# Designing a minibinder against UPF0122 protein BN580_01667

Target, the bacterial UPF0122 protein BN580_01667 (possibly one domain of it): MSKDLGMSLLLDFYGDVLTEPQREAMDLFYNGDLSLSEIAEDAGITRQGVRDRIVKGEKILTELESKLGLAKRFGSVEKDVSFIIGRLRGIQDSCGIDLSDVIGAAEDIKNRFV

Starting minibinder, 63 residues: MDEKLEEIMELLAEAALRAADEARRNPGPRSPRERRFLRRKAFAAVVLKELLAEEEEEEEKEQ

Folding the sequences together gives this model.
């Protein structure tokens, strides 16, 4: 089972809707970087039981994201701010206008959401 | 927007506000992971509150 870095984001947004066993298993797997065997030992269940918890949690999180789009909206803000910074730097370089204060403010916004 | 989804949105918004309240009451050094988590919850609370407010307005118009 591959570890998806995007699933950590979905856990942050939607993890509160999962059962506690599901949330804990997914947190250990995606954020704690534990193997299924290590999680099974910690939880006192079989490796297949851990896989079942993770698969069910993944399905719930991905379905909610398809309906609510919180992670998509979050990524759009990051992308838009990065685009604005790039265009401002381009104008500064090509026109010789000092935009460092505006670029700095935009970079501050980006750092708050990364 | 169906009623089950709206209930889930309310649950998520309340959970985000609880996390913010706990963070405010327990100020201290935070790891980068904890800071990202709290910022993501704050973002979620804002978006969810806006979506819930839009749903309330549409329900009032459809009465």
């Amino acid at each position: 089972m591959s570890k998806d870095l995007g699933m950590s984001l979905l856990l942050d947004f939607y993890g509160d809707v999962l059962t506690e066993p599901q949330r804990e298993a997914m947190d250990l797997f995606y954020n704690g970087d534990l193997s299924l065997s290590e999680i099974a030992e910690d939880a006192g269940i079989t490796r297949q039981g851990v896989r079942d918890r993770i698969v069910k949690g993944e399905k719930i999180l991905t379905e909610l994201e398809s309906k609510l789009g919180l992670a998509k909206r979050f990524g759009s803000v990051e992308k838009d701010v990065s685009f604005i910074i790039g265009r401002l730097r381009g104008i500064q370089d090509s026109c010789g206008i000092d935009l460092s204060d505006v670029i700095g403010a935009a970079e501050d916004i980006k750092n708050r959401f990364v | 927007m169906d009623e089950k989804l709206e209930e889930i949105m309310e649950l998520l918004a309340e959970a985000a506000l609880r996390a913010a309240d706990e963070a405010r009451r327990n100020p201290g050094p935070r790891s980068p992971r904890e800071r990202r988590f709290l910022r993501r919850k704050a973002f979620a609370a804002v978006v969810l509150k806006e979506l819930l407010a839009e749903e309330e307005e549409e329900e009032e118009k459809e009465q």

In the starting model, the binder's two helices lay across a mostly helical site on the target. The site combined a hydrophobic surface (including Phe13, Tyr14, Val17, Leu64, Leu68, Leu70 and Phe74), the acidic Asp12 and Asp16, and the target's C-terminal residues. Structures and outcomes were all computed rather than measured, with each effect judged by comparing predicted interfaces. Every candidate was made by substituting binder residues in the best design so far, and was ranked against that design.

## 1. Arg40Val + Lys41Arg

In the binder's second helix, Arg40 formed a salt bridge with target Asp12 and lay against Leu9, Phe13 and Phe74. Its neighbour Lys41 hydrogen-bonded to the backbone of target Asp12 and paired with Asp16.

The candidate ranked lower than the starting design. Val40 lost the salt bridge and the contact with target Leu9, although binder Arg36 now reached Asp12 and Ser8. Arg41 kept lysine's interactions but sat near the like-charged target Arg23. Either substitution could have been responsible.

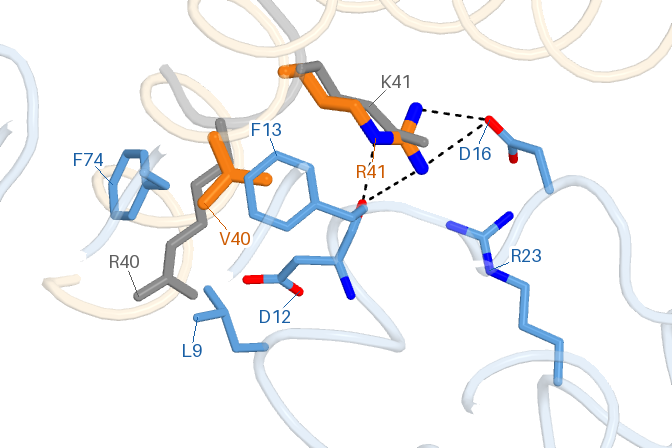
Arg40Val + Lys41Arg, with old side chains in gray, new ones in orange, and target Leu9, Asp12, Phe13, Asp16, Arg23 and Phe74 in blue. These views use one predicted model apiece and draw its polar contacts as dashes; the discussion ignores those that don't recur across predictions.

## 2. Leu51Met + Glu59Ala

Further along the second helix, Leu51 only grazed target Arg73, and Glu59 had no lasting contact with the target.

This pair ranked higher and was carried forward. Met51 brushed target Leu68, Ala59 remained out of contact, and binder Arg39 gained packing against target Phe113. These small differences did not clearly explain the gain, and neither substitution was tested alone.

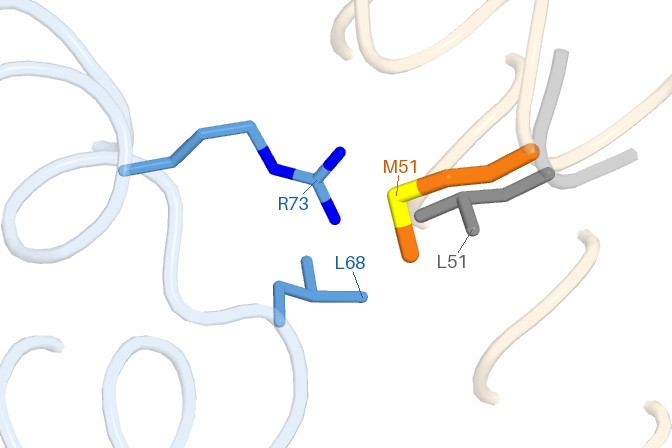
Leu51Met beside target Leu68 and Arg73.

## 3. Leu11Tyr + Ala42Ile

Leu11, in the binder's first helix, rested against target Asp16. Ala42, in the second, lightly touched target Phe113.

The result ranked lower. Tyr11 hydrogen-bonded to the backbone of target Asp16 and reached Val17, but Ile42 held no stable contact. Binder Arg39 also lost target Phe113, and binder Phe43 lost target Val77. Disturbed packing along the second helix may have outweighed the new hydrogen bond.

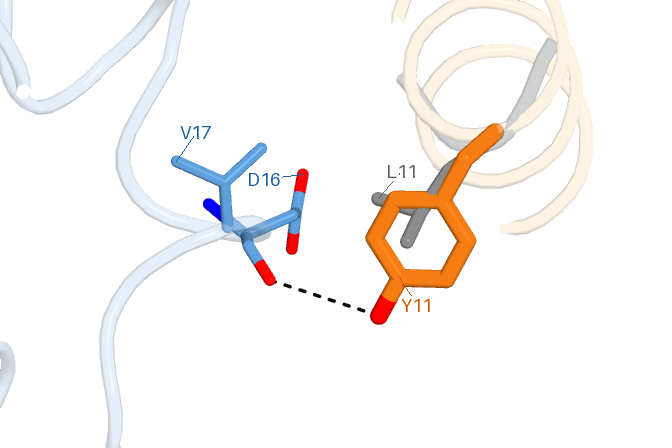
Leu11Tyr with target Asp16 and Val17.

## 4. Ala15Gly

Ala15 sat in the binder's first helix, packed against target Asp16.

With glycine there, the design ranked lower. Gly15 scarcely reached Asp16, though binder Leu11 picked up target Val17. Removing the methyl group probably cost a close fit, and glycine's flexibility may also have made the helix less stable.

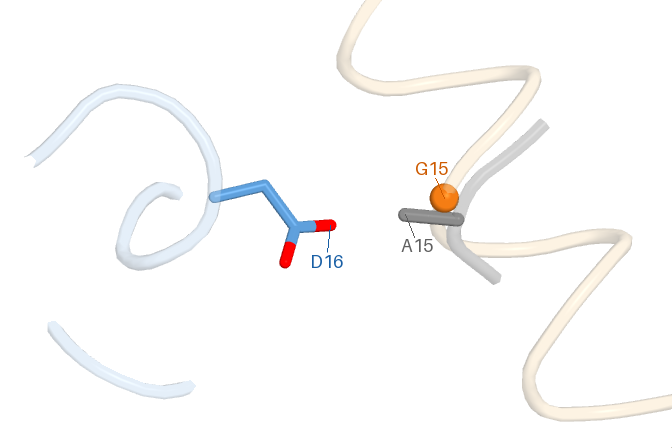
Ala15Gly next to target Asp16.

## 5. Arg39Asp

From the second helix, binder Arg39 lay along the target's C-terminal stretch, Asn111 to Val114, and hydrogen-bonded to the backbone of Asn111.

The charge reversal ranked higher and joined Leu51Met + Glu59Ala in the best design so far. Asp39 gave up most of those contacts but formed a salt bridge with target Arg112. Binder Arg36 now touched target Val114, and binder Arg40 hydrogen-bonded to that residue's backbone. Replacing a like charge beside Arg112 with an opposite one probably helped, and may have let the target's tail settle against the binder.

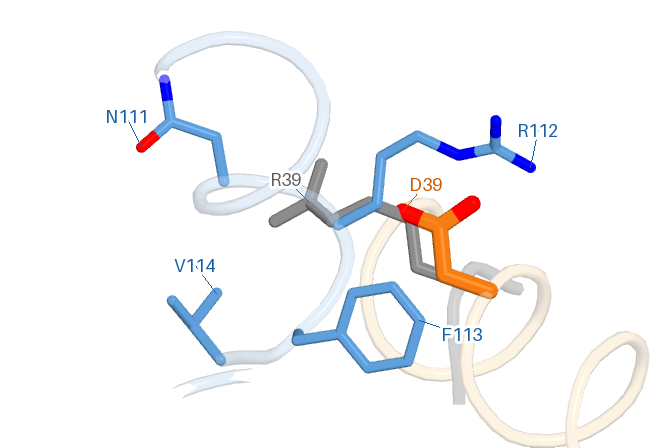
Arg39Asp with target Asn111, Arg112, Phe113 and Val114.

## 6. Leu12Met + Val47Gln

Binder Leu12, in the first helix, nestled against target Tyr14 and Val17. Val47, in the second, met target Leu70 and Arg73.

Together the substitutions ranked lower. Met12 kept leucine's partners, while Gln47 stayed on target Leu70 and hydrogen-bonded to Arg73. Binder Met51 gained contact with Arg73, but binder Leu11 lost target Asp16. A polar amide beside a hydrophobic surface, or methionine's greater flexibility, could account for the drop.

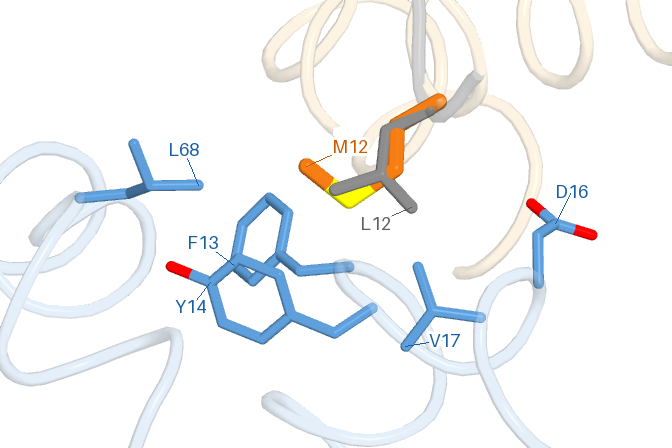
Leu12Met among target Phe13, Tyr14, Asp16, Val17 and Leu68.

## 7. Leu12Phe + Phe37Arg

Binder Leu12 was in contact with target Tyr14 and Val17, and the ring of Phe37, in the second helix, leaned on target Asp12.

This candidate ranked far lower. The binder could not be placed reliably on the target, so there were no new contacts to interpret. Phenylalanine may have crowded position 12, or Arg37 may have added too much positive charge to an arginine-rich stretch of the binder.

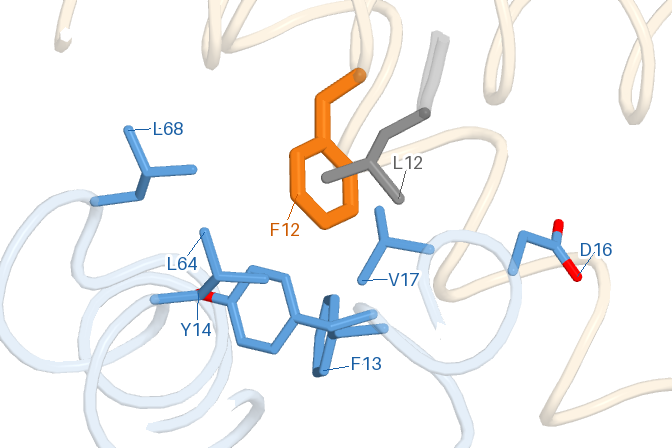
Leu12Phe with target Phe13, Tyr14, Asp16, Val17, Leu64 and Leu68.

## 8. Leu12Trp

Here binder Leu12, the partner of target Tyr14 and Val17, was replaced on its own.

Tryptophan ranked far lower than leucine. It touched target Tyr14, Asp16 and Leu64 but no longer Val17, and its first-helix neighbours lost their hold: Ile8 on target Leu64, and Leu11 and Ala15 on target Asp16. The bulky indole seems to have propped the helix away from the surface.

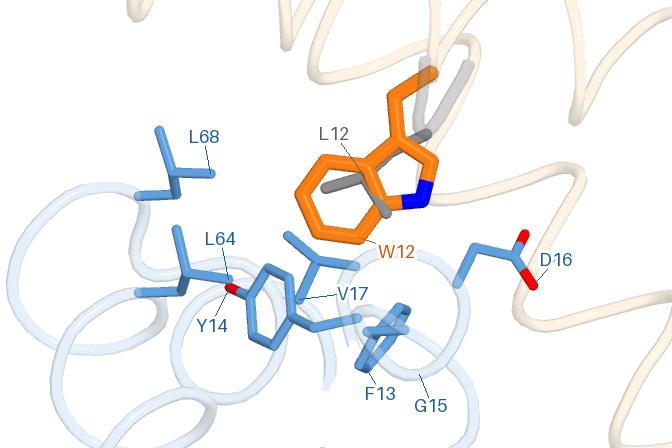
Leu12Trp amid target residues including Tyr14, Asp16, Val17 and Leu64.

## 9. Arg40Glu

Binder Arg40 stretched across target Leu9, Phe13 and Phe74, paired with Asp12 and, since candidate 5, hydrogen-bonded to the backbone of Val114.

Reversing this charge ranked far lower and left no dependable model of the complex. Glutamate would have put a negative charge beside target Asp12, probably turning attraction into repulsion at the heart of the site.

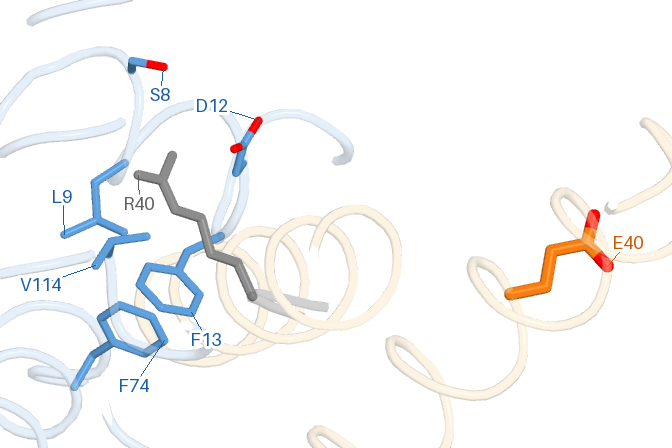
Arg40Glu overlaid on the earlier design's pose, with target Ser8, Leu9, Asp12, Phe13, Phe74 and Val114.

## 10. Glu7Ala + Glu60Arg

Neither Glu7, in the binder's first helix, nor Glu60, near the end of its second, touched the target consistently.

The ranking was essentially unchanged, and the pair was not kept. Ala7 and Arg60 also stayed clear of the target, which probably explains why a sizeable change in net charge mattered so little.

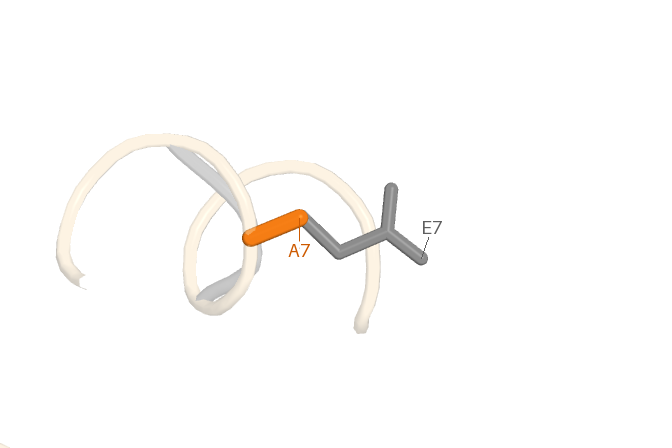
Glu7Ala, with no target residue near enough to be drawn.

## 11. Arg40Ile + Phe43Tyr

Binder Arg40 combined hydrophobic packing with polar bonds to target Asp12 and Val114. One helical turn away, Phe43 sat among target Phe13, Arg73, Phe74 and Phe113.

The pair ranked far lower, and the binder shifted on the target. Ile40 retained arginine's packing partners but neither polar bond. Tyr43 exchanged target Phe113 for Val77, and binder Asp39 lost its salt bridge to target Arg112. Losing arginine was a likely cause, though the added hydroxyl may have contributed.

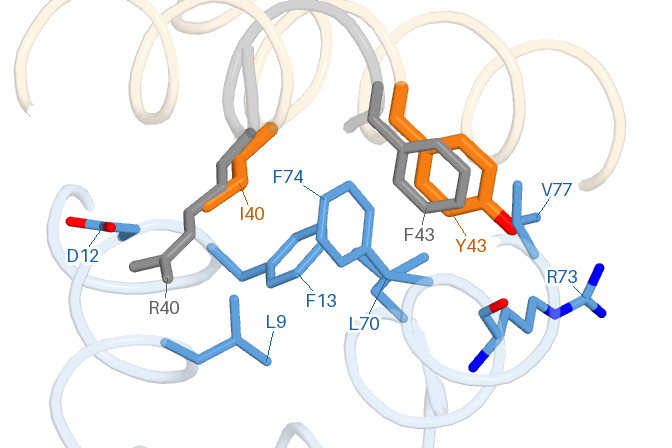
Arg40Ile + Phe43Tyr with target Leu9, Asp12, Phe13, Leu70, Arg73, Phe74 and Val77.

## 12. Leu48Trp + Met51Val

In the binder's second helix, Leu48 pressed against target Leu70, while Met51 just reached target Leu68.

A far lower ranking followed. Trp48 found no stable partner, and Val51 only skimmed target Arg73. Binder Phe43 gained target Leu70 and Val77, but binder Arg36 lost target Val114. Tryptophan may have been too large for leucine's place, although valine's weaker preference for helices could also have mattered.

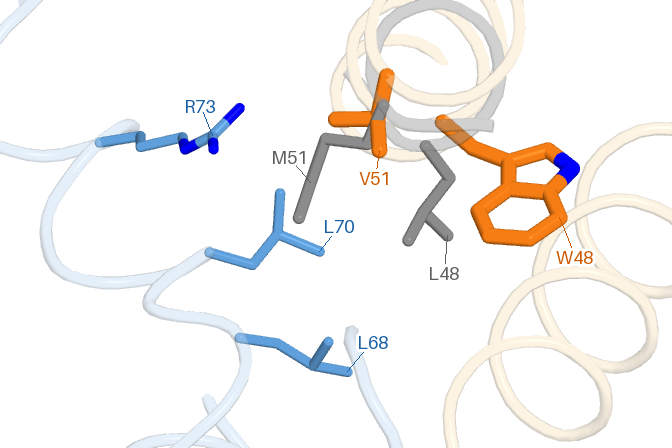
Leu48Trp + Met51Val near target Leu68, Leu70 and Arg73.

## 13. Arg40Ala

This substitution reduced binder Arg40, which contacted target Leu9, Asp12, Phe13, Phe74 and Val114, to a methyl side chain.

The design ranked far lower. Ala40 touched only target Phe13 and Phe74. Binder Arg36 moved from target Val114 to Ser8 and Leu9, and binder Phe43 lost target Phe113. Because alanine added neither bulk nor a repelling charge, the drop suggested that arginine's own reach and charge were important.

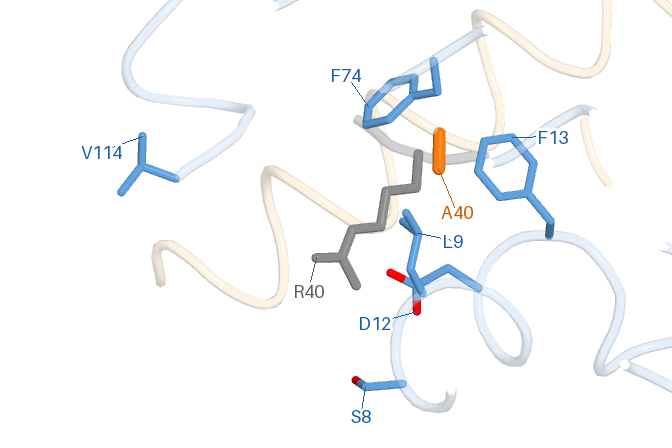
Arg40Ala with target Ser8, Leu9, Asp12, Phe13, Phe74 and Val114.

## 14. Arg36Glu

Arg36, in the binder's second helix, lay against Val114, the last residue of the target chain.

The glutamate variant ranked far lower, and its position on the target was uncertain. Arginine's modest packing hardly explained so large an effect. Charge may have mattered more, since glutamate could be repelled by target Asp12 or the target's terminal carboxylate.

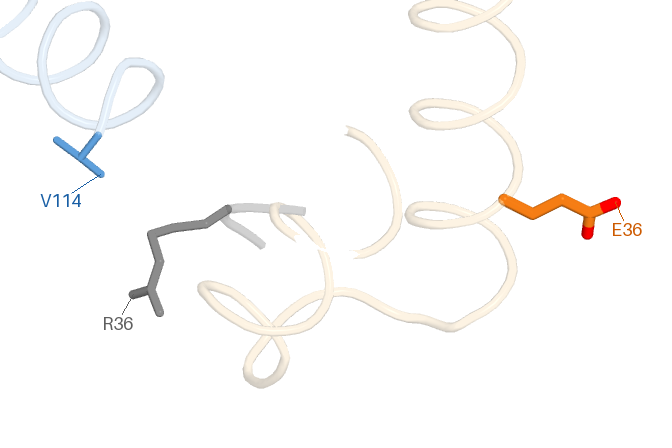
Arg36Glu superimposed on the earlier design's pose, beside target Val114.

## 15. Phe37Ile

The aromatic side chain of binder Phe37 rested on target Asp12.

Isoleucine ranked lower. It made only glancing contact with Asp12, and binder Lys41 lost its hydrogen bond to that residue's backbone. The shorter, branched side chain probably supported this part of the interface less well than a broad ring.

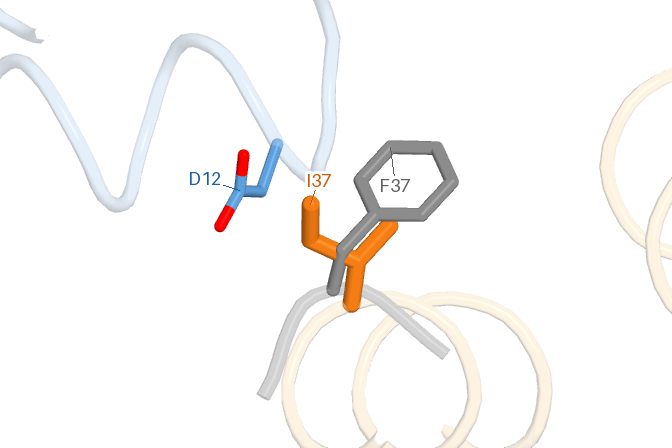
Phe37Ile next to target Asp12.

## 16. Leu5Met + Phe37Tyr

Early in the first helix, binder Leu5 touched target Lys67 and Leu68. Binder Phe37 lay on target Asp12.

This candidate ranked about level with the best design so far and was not adopted. Met5 kept leucine's partners and added target Leu64, while Tyr37 stayed against Asp12. Both substitutions preserved the general character of the side chain, which probably made them tolerable.

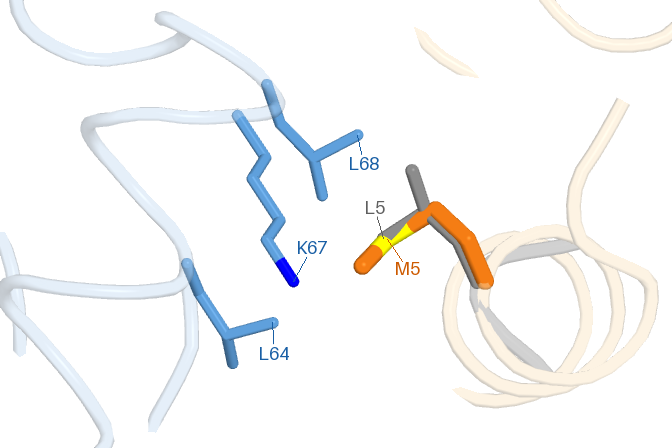
Leu5Met with target Leu64, Lys67 and Leu68.

## The final design and what the target wants

The best design overall was candidate 5, carrying Arg39Asp + Leu51Met + Glu59Ala. It ranked far higher than the starting design, and its interface was predicted with confidence.

Final sequence: MDEKLEEIMELLAEAALRAADEARRNPGPRSPRERRFLDRKAFAAVVLKEMLAEEEEEAEKEQ

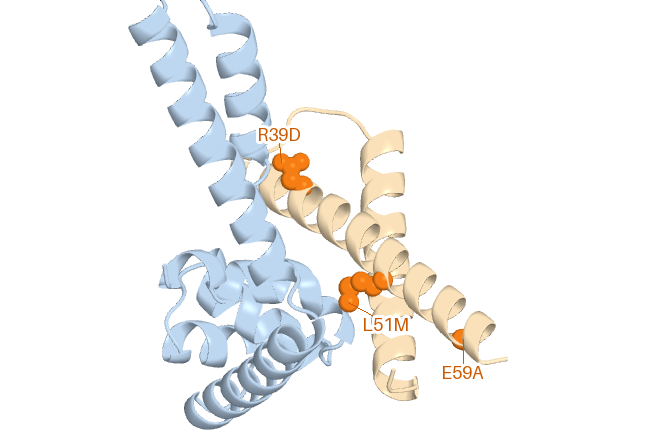
The whole final complex, with the target in pale blue, the binder in pale orange, and side chains that differ from the start as orange spheres.

The predictions favored charges matched to each part of the site. Binder Arg40 was central, spanning target Leu9, Phe13 and Phe74 while pairing with Asp12, and every candidate that replaced it ranked lower or far lower. Binder Arg33 and Lys41 supplied further salt bridges to target Asp12 and Asp16, and arginine was strongly preferred to glutamate at position 36. At position 39, facing target Arg112, aspartate was favored over arginine.

Around these charges, the predictions favored closely fitting nonpolar side chains on the binder: leucine at 12 against target Tyr14 and Val17, alanine at 15, and an aromatic ring at 37. Binder Phe43, Ala44, Val47 and Leu48 covered the surface around target Phe13, Leu70 and Phe74, though none was tested alone.

By the same predictions, the things to avoid were acidic residues at binder positions 36 and 40, short side chains at 40, glycine at 15, and large aromatics at 12 and probably 48. Added hydrogen bonds did not guarantee a higher ranking when existing packing was lost.